# A nanobody against phenylpyruvate tautomerase PptA

The target is PptA, a phenylpyruvate tautomerase from Pseudomonadota.

Target sequence: MPLYLCNARPGAVSDTAKAQIAGDITRIHCEATGAPPAFVHVFFFEDGLAPDIGEGTIALYGNIRRGRTDAQKDQIKADMRHAVHQRTNVPLDGIGMSLQDVPASWVMEGGDIMPEPGEEAAWLVAHEAKVAAAKSA

Starting nanobody, numbered sequentially along its chain: QVQLQESGGGLVQPGGSLRLSCAASGDISGFIMTGWYRQSPGKQRELVATIFIFGLTAHVYSVKGRFTISRENAKNAWYLQMNSLKPEDTGVYYCHAIDSSARESWGQGTQVTVSS

A model of the two together, with the target as the first chain:
């Protein structure tokens, strides 16, 4: 289950750029993996709730099903960092990224569990509703 | 980068319990993910469980209901409570973290052996 979290210094990513980056991350992930776009989640930390990034300006924290080579993962990271650079003009050395392998069958606690095969679409709708509600609170 | 050190591994009989601890050398309050991987003999290292900064947890299905991850920012530590252990759980367990700058840190590993 692909999950991408984006953290940024206040003001570094406009609302327009967030939508563009979410689309870019989804496209890059799907092109690299063949996954349907509906399975890709991109979450931006809200201002005031975001952890202090420390070094850099923008950080991406990706979680992807294992089975990619290191070279494939490096290419995904390079493409996504480039997309963020293009949307924000933040220099590449200010954009960090990790990409963690997760098992094909992993479970999230907090009200969400990974769906059984064939139930992915329904799970995604419920998960996105929960994420949207948390961002509104 | 912080340094990570595991403790609590050992030899246990099937059905037994162990509690793993990861101690970090510095402040973990901004870490996005803190968790545990394991490497079983002849297999690739795999994620066992992780806890995100906002409290959401994730774990491999095979440990559902048996393993519980927790995190104490004030102690710069996180834990894996492993109950109902099976021989399949045998392996080297590594603590793992992603900091707010998206940098990885790994512990040295602790052996867990589940043997009848």
């Amino acid at each position: 289950m692909p999950l991408y979290l984006c953290n940024a210094r206040p003001g570094a990513v406009s609302d327009t750029a967030k939508a563009q980056i979410a689309g870019d991350i989804t496209r890059i992930h799907c092109e690299a993996t063949g996954a349907p776009p509906a399975f890709v989640h991109v979450f931006f930390f809200e201002d005031g709730l975001a952890p202090d990034i420390g070094e850099g300006t923008i950080a991406l924290y990706g979680n992807i099903r294992r089975g990619r080579t290191d070279a494939q993962k490096d290419q995904i990271k390079a493409d996504m960092r480039h997309a963020v650079h293009q949307r924000t003009n933040v220099p590449l050395d200010g954009i960090g990224m990790s990409l963690q392998d997760v098992p094909a069958s992993w479970v999230m606690e907090g009200g969400d569990i990974m769906p059984e095969p064939g139930e992915e679409a329904a799970w995604l709708v419920a998960h996105e509703a929960k994420v949207a509600a948390a961002k509104s609170a | 980068q912080v340094q990570l050190q595991e403790s609590g591994g050992g030899l246990v009989q099937p059905g037994g319990s162990l509690r793993l601890s990861c101690a970090a050398s510095g402040d973990i309050s901004g870490f996005i993910m803190t968790g545990w991987y394991r490497q079983s003999p002849g297999k690739q290292r795999e994620l066992v469980a992780t806890i995100f900064i906002f409290g959401l947890t994730a774990h491999v299905y095979s440990v559902k209901g048996r393993f519980t991850i927790s995190r104490e920012n004030a102690k710069n530590a996180w834990y894996l409570q492993m109950n109902s252990l099976k021989p399949e759980d045998t392996g080297v367990y590594y603590c793992h973290a992603i900091d707010s700058s998206a940098r990885e840190s790994w512990g040295q590993g602790t052996q867990v052996t589940v043997s009848s």

All structures and binding outcomes here are computed predictions, not measurements.

## Variant 1

Three swaps are made in the starting binder, the first reference: Phe52 to Leu, Leu56 to Tyr and Ser101 to Leu. Phe52 rests on target Leu3, Leu5 and Met108, Leu56 shares Met108, and Ser101 hydrogen-bonds to the target backbone at Ile53 and Glu55.

The combination is predicted to be very harmful. No reliable binding arrangement emerges, so the damage cannot be traced to a particular swap.

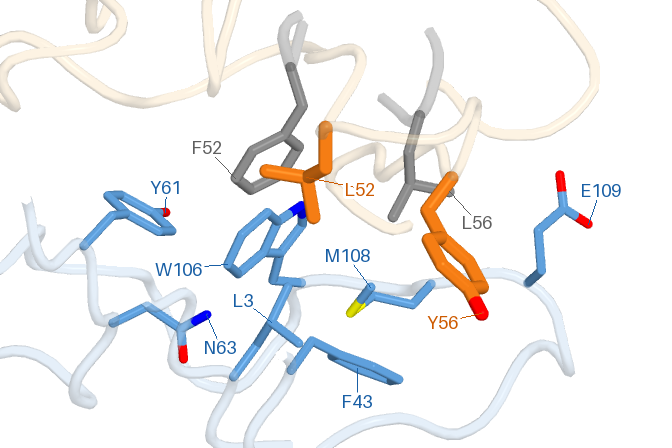
Leu56 to Tyr and Phe52 to Leu, with old side chains in gray, new ones in orange, and target residues including Leu3, Phe43 and Met108 in blue. Only one of the repeated predictions is pictured each time, with dashes for its possible hydrogen bonds; only those that persist from model to model count as bonds in the text.

## Variant 2

The only swap is Leu56 to Trp, in CDR2, where the leucine touches just target Met108.

This is predicted to be helpful, and the variant becomes the reference. Trp56 keeps Met108 and adds target Leu3, Phe43, Met114 and Trp123. The broad indole probably covers a hydrophobic surface that leucine cannot span.

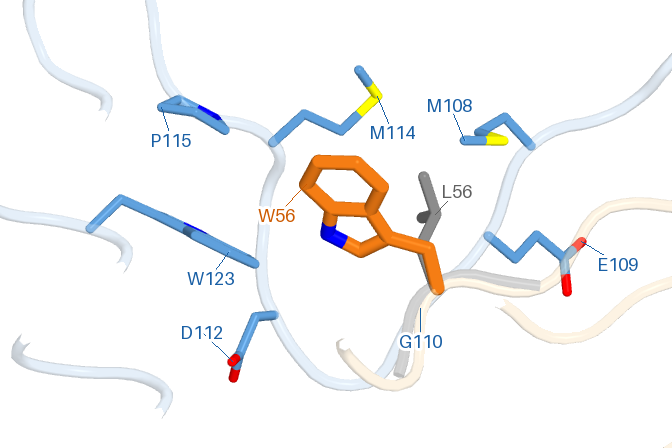
Leu56 to Trp near target Met108, Met114 and Trp123, with the old binder overlaid on the new pose.

## Variant 3

Thr57 to Tyr changes the next CDR2 residue, which hydrogen-bonds to the backbone of target Glu109 through both its main chain and its hydroxyl.

The swap is predicted to be strongly harmful and is dropped. The binder shifts, Tyr57 lies against target Trp123, and both bonds to Glu109 disappear, as does packing on target Leu3 by binder Phe52. In this setting, the new aromatic contact seems a poor trade for those anchors.

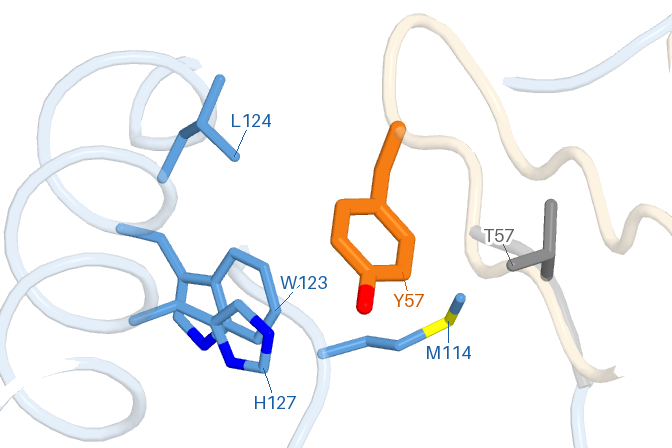
Thr57 to Tyr near target Trp123, Leu124 and His127, with the old binder overlaid on the new pose.

## Variant 4

Ile53 to Phe, Phe54 to Trp and Thr57 to Tyr are combined in CDR2. Binder Ile53 touches target Pro51, while Phe54 meets target Phe43, Phe45, Trp123 and Leu124 and bonds through its backbone to His127. Thr57 holds the backbone of target Glu109.

Predicted to be helpful, all three pass into the new reference. Phe53 spreads across target Phe45, Leu49, Ala50, Pro51 and Val131, and Trp54 meets Leu5, Phe45 and Val131. Tyr57 now keeps the backbone pairing with Glu109 and adds side-chain contacts to it. The larger rings at 53 and 54 may steady the pose enough to accommodate a tyrosine that fares badly alone.

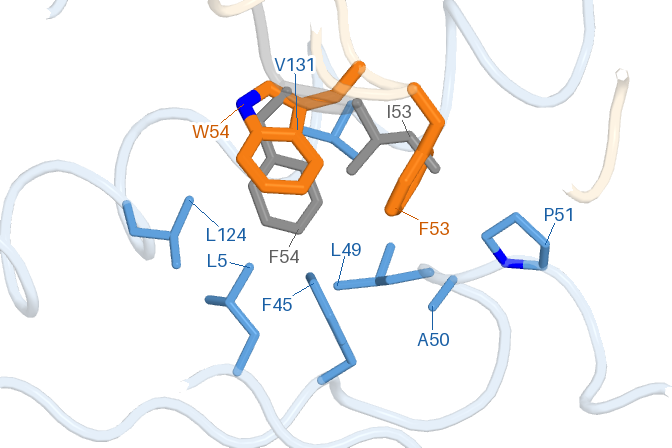
Phe54 to Trp and Ile53 to Phe beside target Leu5, Phe45, Pro51 and Val131.

## Variant 5

This variant joins Phe53 to Asn with two CDR3 swaps, Ser100 to Ala and Arg103 to Lys. Phe53 covers the target patch around Phe45 and Pro51. Ser100 bonds to the backbone of target Asp52 and Gly54, and Arg103 forms a salt bridge with target Glu55.

Together they are predicted to be very harmful. Asn53 only grazes Pro51 and Ala100 lacks the hydroxyl bonds, while Lys103 preserves the salt bridge. A small polar amide on a nonpolar patch is a likely cause, though the lost hydroxyl may contribute.

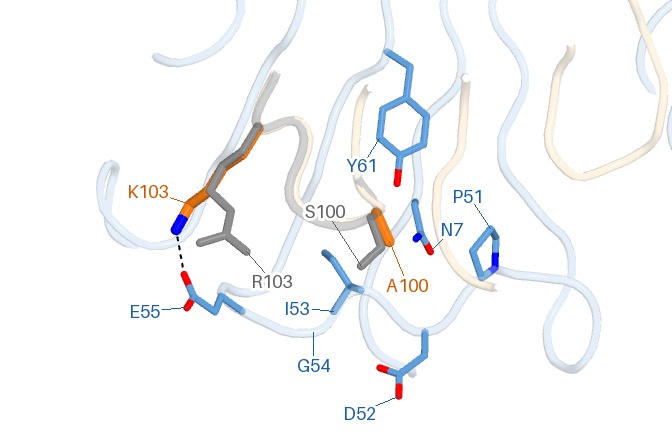
Ser100 to Ala and Arg103 to Lys beside target Asp52, Gly54, Glu55 and Tyr61.

## Variant 6

Each CDR receives one swap: Ile32 to Lys, His59 to Ile and Ser100 to Phe. Ile32 sits against target Pro51 and Tyr61. His59 pairs with the backbone of target Val107 and bonds to Glu109, while Ser100 bonds to target Asp52, Gly54 and Tyr61.

The set is predicted to be severely harmful and yields no trustworthy model of the complex. Burying a charge, losing polar bonds or crowding a loop could each be responsible.

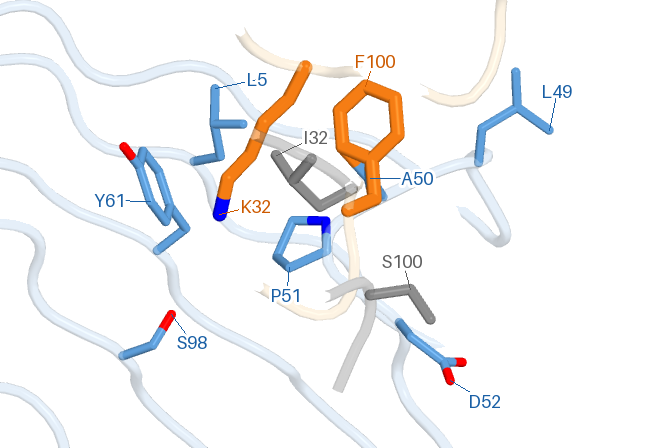
Ser100 to Phe and Ile32 to Lys near target Pro51, Asp52 and Tyr61.

## Variant 7

Ile32 to Val shortens the CDR1 side chain that lies on target Pro51 and Tyr61.

The swap is predicted to be harmless but essentially neutral, so the reference keeps Ile32. Valine reaches both partners, suggesting that the extra carbon of isoleucine adds little.

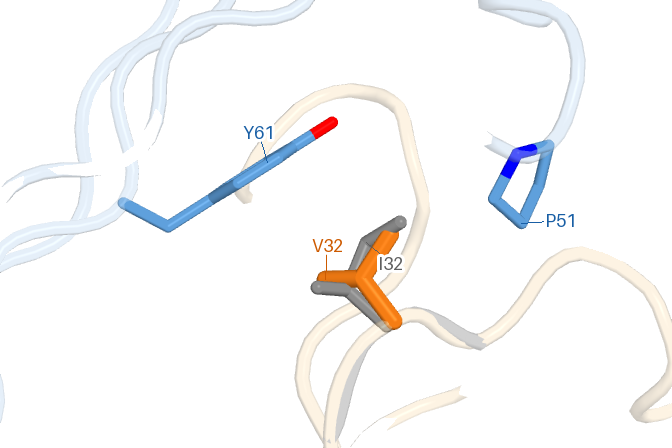
Ile32 to Val beside target Pro51 and Tyr61.

## Variant 8

Phe53 to Ser replaces the binder ring that contacts target Phe45, Leu49, Ala50, Pro51 and Val131.

Even alone, this swap is predicted to be very harmful. The binder can no longer be placed with confidence, plausibly because serine is too small and polar to cover the patch.

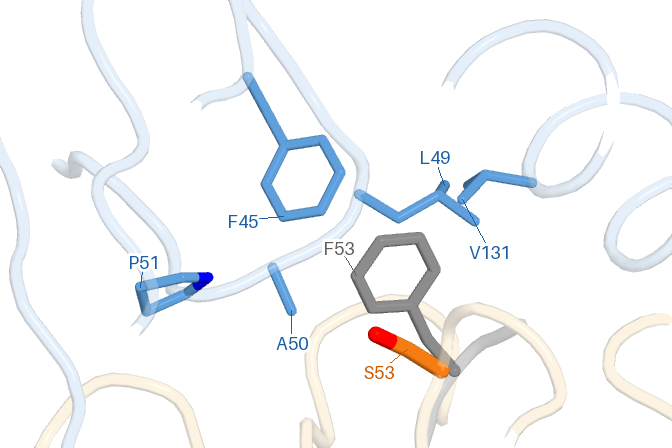
Phe53 to Ser near target Phe45, Leu49, Pro51 and Val131.

## Variant 9

Phe53 to Leu puts an aliphatic side chain where the ring spans target Phe45, Val131 and the loop from Leu49 to Pro51.

A strongly harmful effect is predicted. Leu53 retains only Pro51, and neighboring binder residues suffer too: Phe52 loses target Leu5 and Trp54 loses Val131. Hydrophobic character apparently does not suffice without the reach and flat face of the ring.

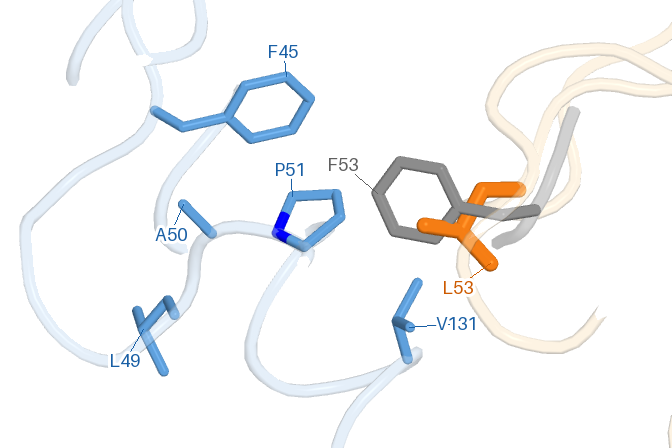
Phe53 to Leu near target Phe45, Ala50, Pro51 and Val131.

## Variant 10

The swaps are Phe53 to Pro, Trp56 to Phe and Ser101 to Leu. In the reference, Phe53 occupies the patch around target Pro51, and Trp56 touches target Met108, Gly110 and Trp123. Ser101 bonds to the backbone of target Gly54 and Glu55.

This trio is predicted to be very harmful. With no dependable pose, the cause stays open: two aromatic surfaces shrink or vanish, a hydroxyl goes, and proline may distort CDR2.

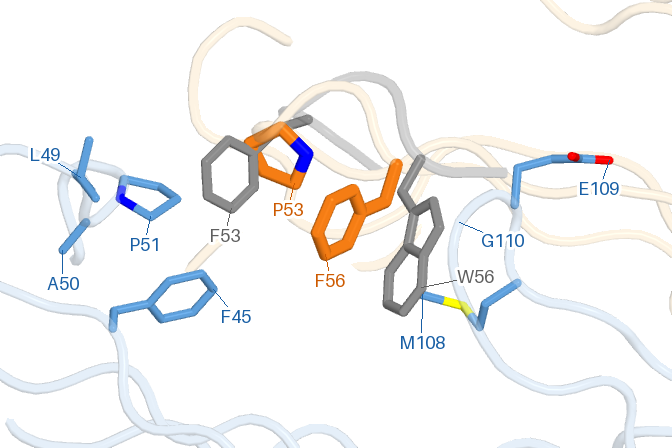
Trp56 to Phe and Phe53 to Pro near target Phe45, Pro51, Met108 and Gly110.

## Variant 11

Gly55 to Arg adds a long, charged side chain at a CDR2 position that has no lasting contact with the target.

The addition is predicted to be highly harmful. Arg55 reaches target Val131, but binder Phe52 loses target Met108, and framework Leu47 loses target Gln100 and Trp106. Glycine may permit a turn or a close approach that seats the rest of the binder.

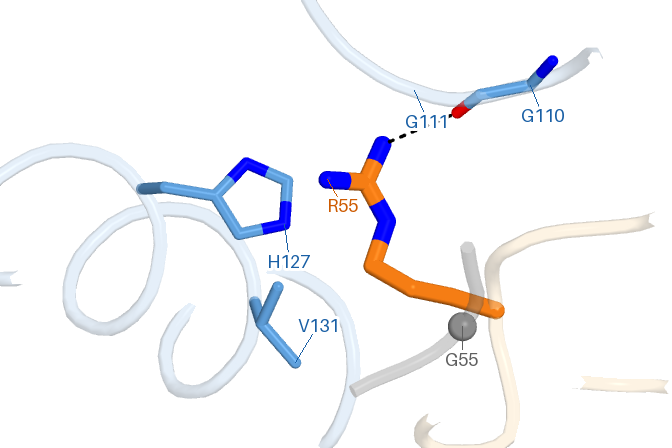
Gly55 to Arg near target Gly110, Gly111, His127 and Val131.

## Variant 12

Trp56 to Leu and Tyr57 to Thr restore two starting residues, alongside Ala102 to Leu in CDR3. Trp56 contacts target Met108, Gly110 and Trp123, and Tyr57 holds target Glu109. Ala102 lies on target Tyr61 and the strand from Gly96 to Ser98.

These swaps are predicted to be very harmful. The binder moves, Leu56 keeps only Met108, Thr57 merely brushes Met108 and Glu109, and Leu102 touches just Tyr61 and Ser98. A looser CDR2 grip is a plausible reason, but the bulk at 102 cannot be assessed separately.

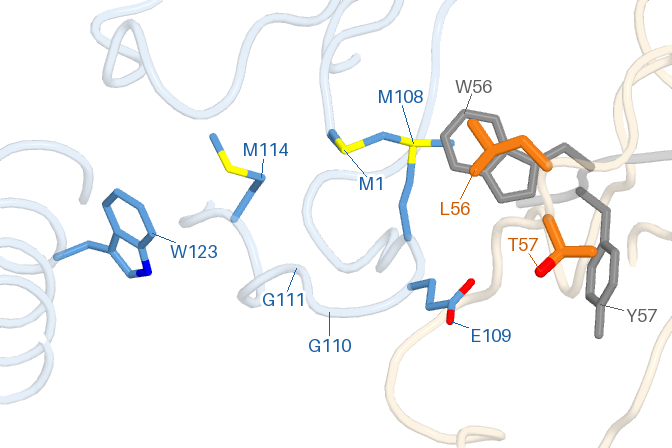
Trp56 to Leu and Tyr57 to Thr near target Met108, Glu109 and Trp123.

## Variant 13

Thr34 to Ser in CDR1 accompanies His96 to Gln and Ala102 to Thr in CDR3. Thr34 has no regular target partner, and His96 scarcely reaches target Gln100. Ala102 rests on target Tyr61, Gly96, Met97 and Ser98.

The combination is predicted to be helpful and becomes the reference. Gln96 hydrogen-bonds to Gln100, Thr102 adds target Ala59 to the alanine's contacts, and Ser34 still has no steady partner. Some packing is lost elsewhere, including that of binder Phe53 on target Val131. A closer fit of CDR3 to the target strands may explain the gain, though no single swap can be credited.

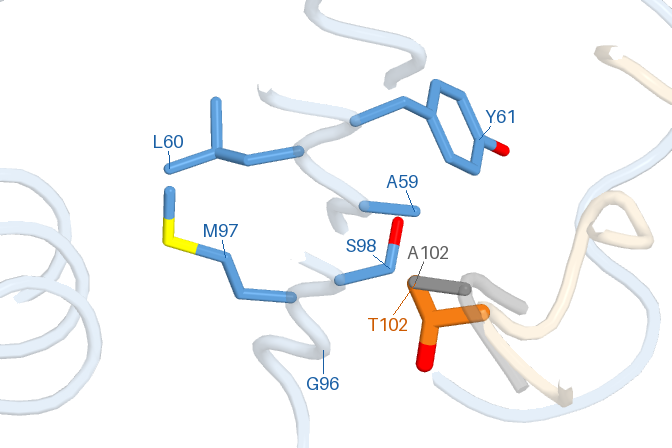
Ala102 to Thr beside target Ala59, Tyr61, Gly96, Met97 and Ser98.

## Variant 14

Three consecutive CDR2 residues change: Trp56 to Val, Tyr57 to Ile and Ala58 to Trp. On the target, the old residues respectively contact the cluster of Met108, Met114 and Trp123, then Glu109, and then Trp106 and Met108.

The result is predicted to be harmful, and the reference stands. Val56 keeps Met108 but trades Met114 and Trp123 for target His127. Ile57 preserves the backbone pairing, and Trp58 adds target Leu3 and Asn63. That extra packing apparently fails to offset the losses, which include the salt bridge from binder Lys64 to target Glu109.

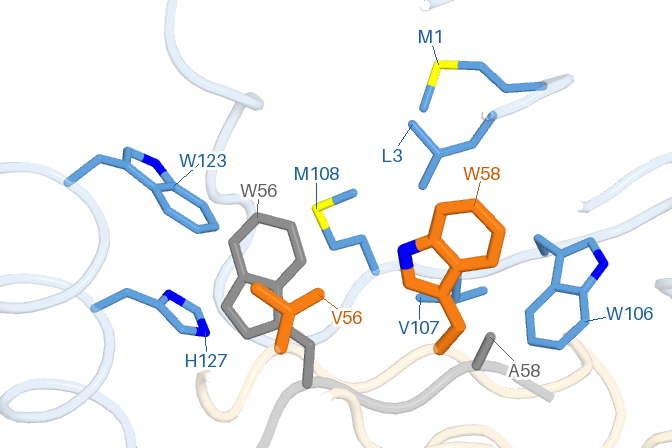
Trp56 to Val and Ala58 to Trp near target Leu3, Trp106, Met108 and Trp123.

## Variant 15

Phe53 to Ile returns this binder position to its starting residue. The ring currently touches target Phe45, Leu49, Ala50, Pro51 and Lys135.

The reversal is predicted to be very harmful. Isoleucine reaches only Phe45 and Pro51, and binder Trp54 loses target Val131. Because this swap stands alone, it supports the inference that Phe53 contributes to the gain in variant 4.

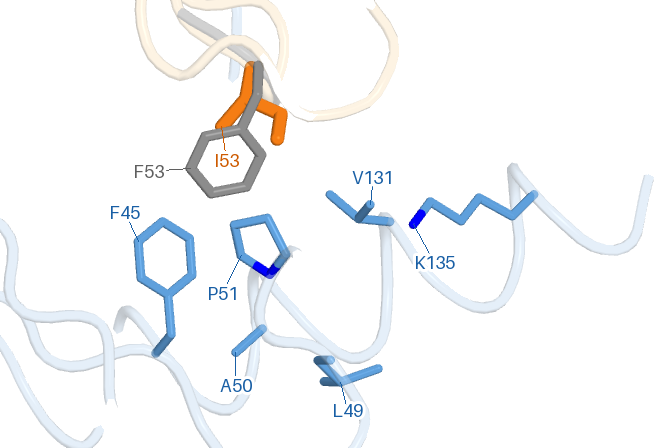
Phe53 to Ile near target Phe45, Leu49, Pro51 and Lys135.

## What the predictions favor

The best design is variant 13, which accumulates the swaps of variants 2, 4 and 13. It is predicted to bind far better than the starting nanobody, with a confidently modelled interface.

Final sequence: QVQLQESGGGLVQPGGSLRLSCAASGDISGFIMSGWYRQSPGKQRELVATIFFWGWYAHVYSVKGRFTISRENAKNAWYLQMNSLKPEDTGVYYCQAIDSSTRESWGQGTQVTVSS

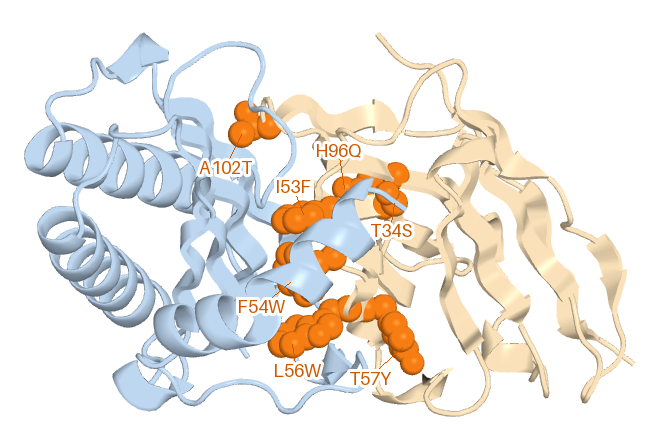
The final complex, with the target in pale blue, the binder in pale orange, and side chains that differ from the start as orange spheres.

Above all, the predictions favor an aromatic CDR2. The clearest cases are binder Phe53, on target Phe45 and the loop from Leu49 to Pro51, and binder Trp56, on target Met108, Met114 and Trp123. Binder Phe52 and Trp54 extend this nonpolar face, although neither is varied alone. Beside it, binder Tyr57, His59 and Tyr61 pair through their backbones with target Glu109, Val107 and Ser105.

In CDR3, the favored design uses modest polar side chains: Gln96 for target Gln100, Ser100 and Ser101 for the backbone of target Asp52 and Ile53, and Thr102 against the target strands. This evidence comes only from combined swaps. At binder position 32, either Ile or Val serves.

The predictions argue against smaller or nonaromatic residues at binder position 53, arginine in place of Gly55, and Tyr57 without the accompanying swaps at 53 and 54. Combinations that shrink Trp56 or put bulky hydrophobic residues at 100 or 101 are also disfavored. New contacts appear to help when the existing aromatic packing and backbone pairing stay largely intact.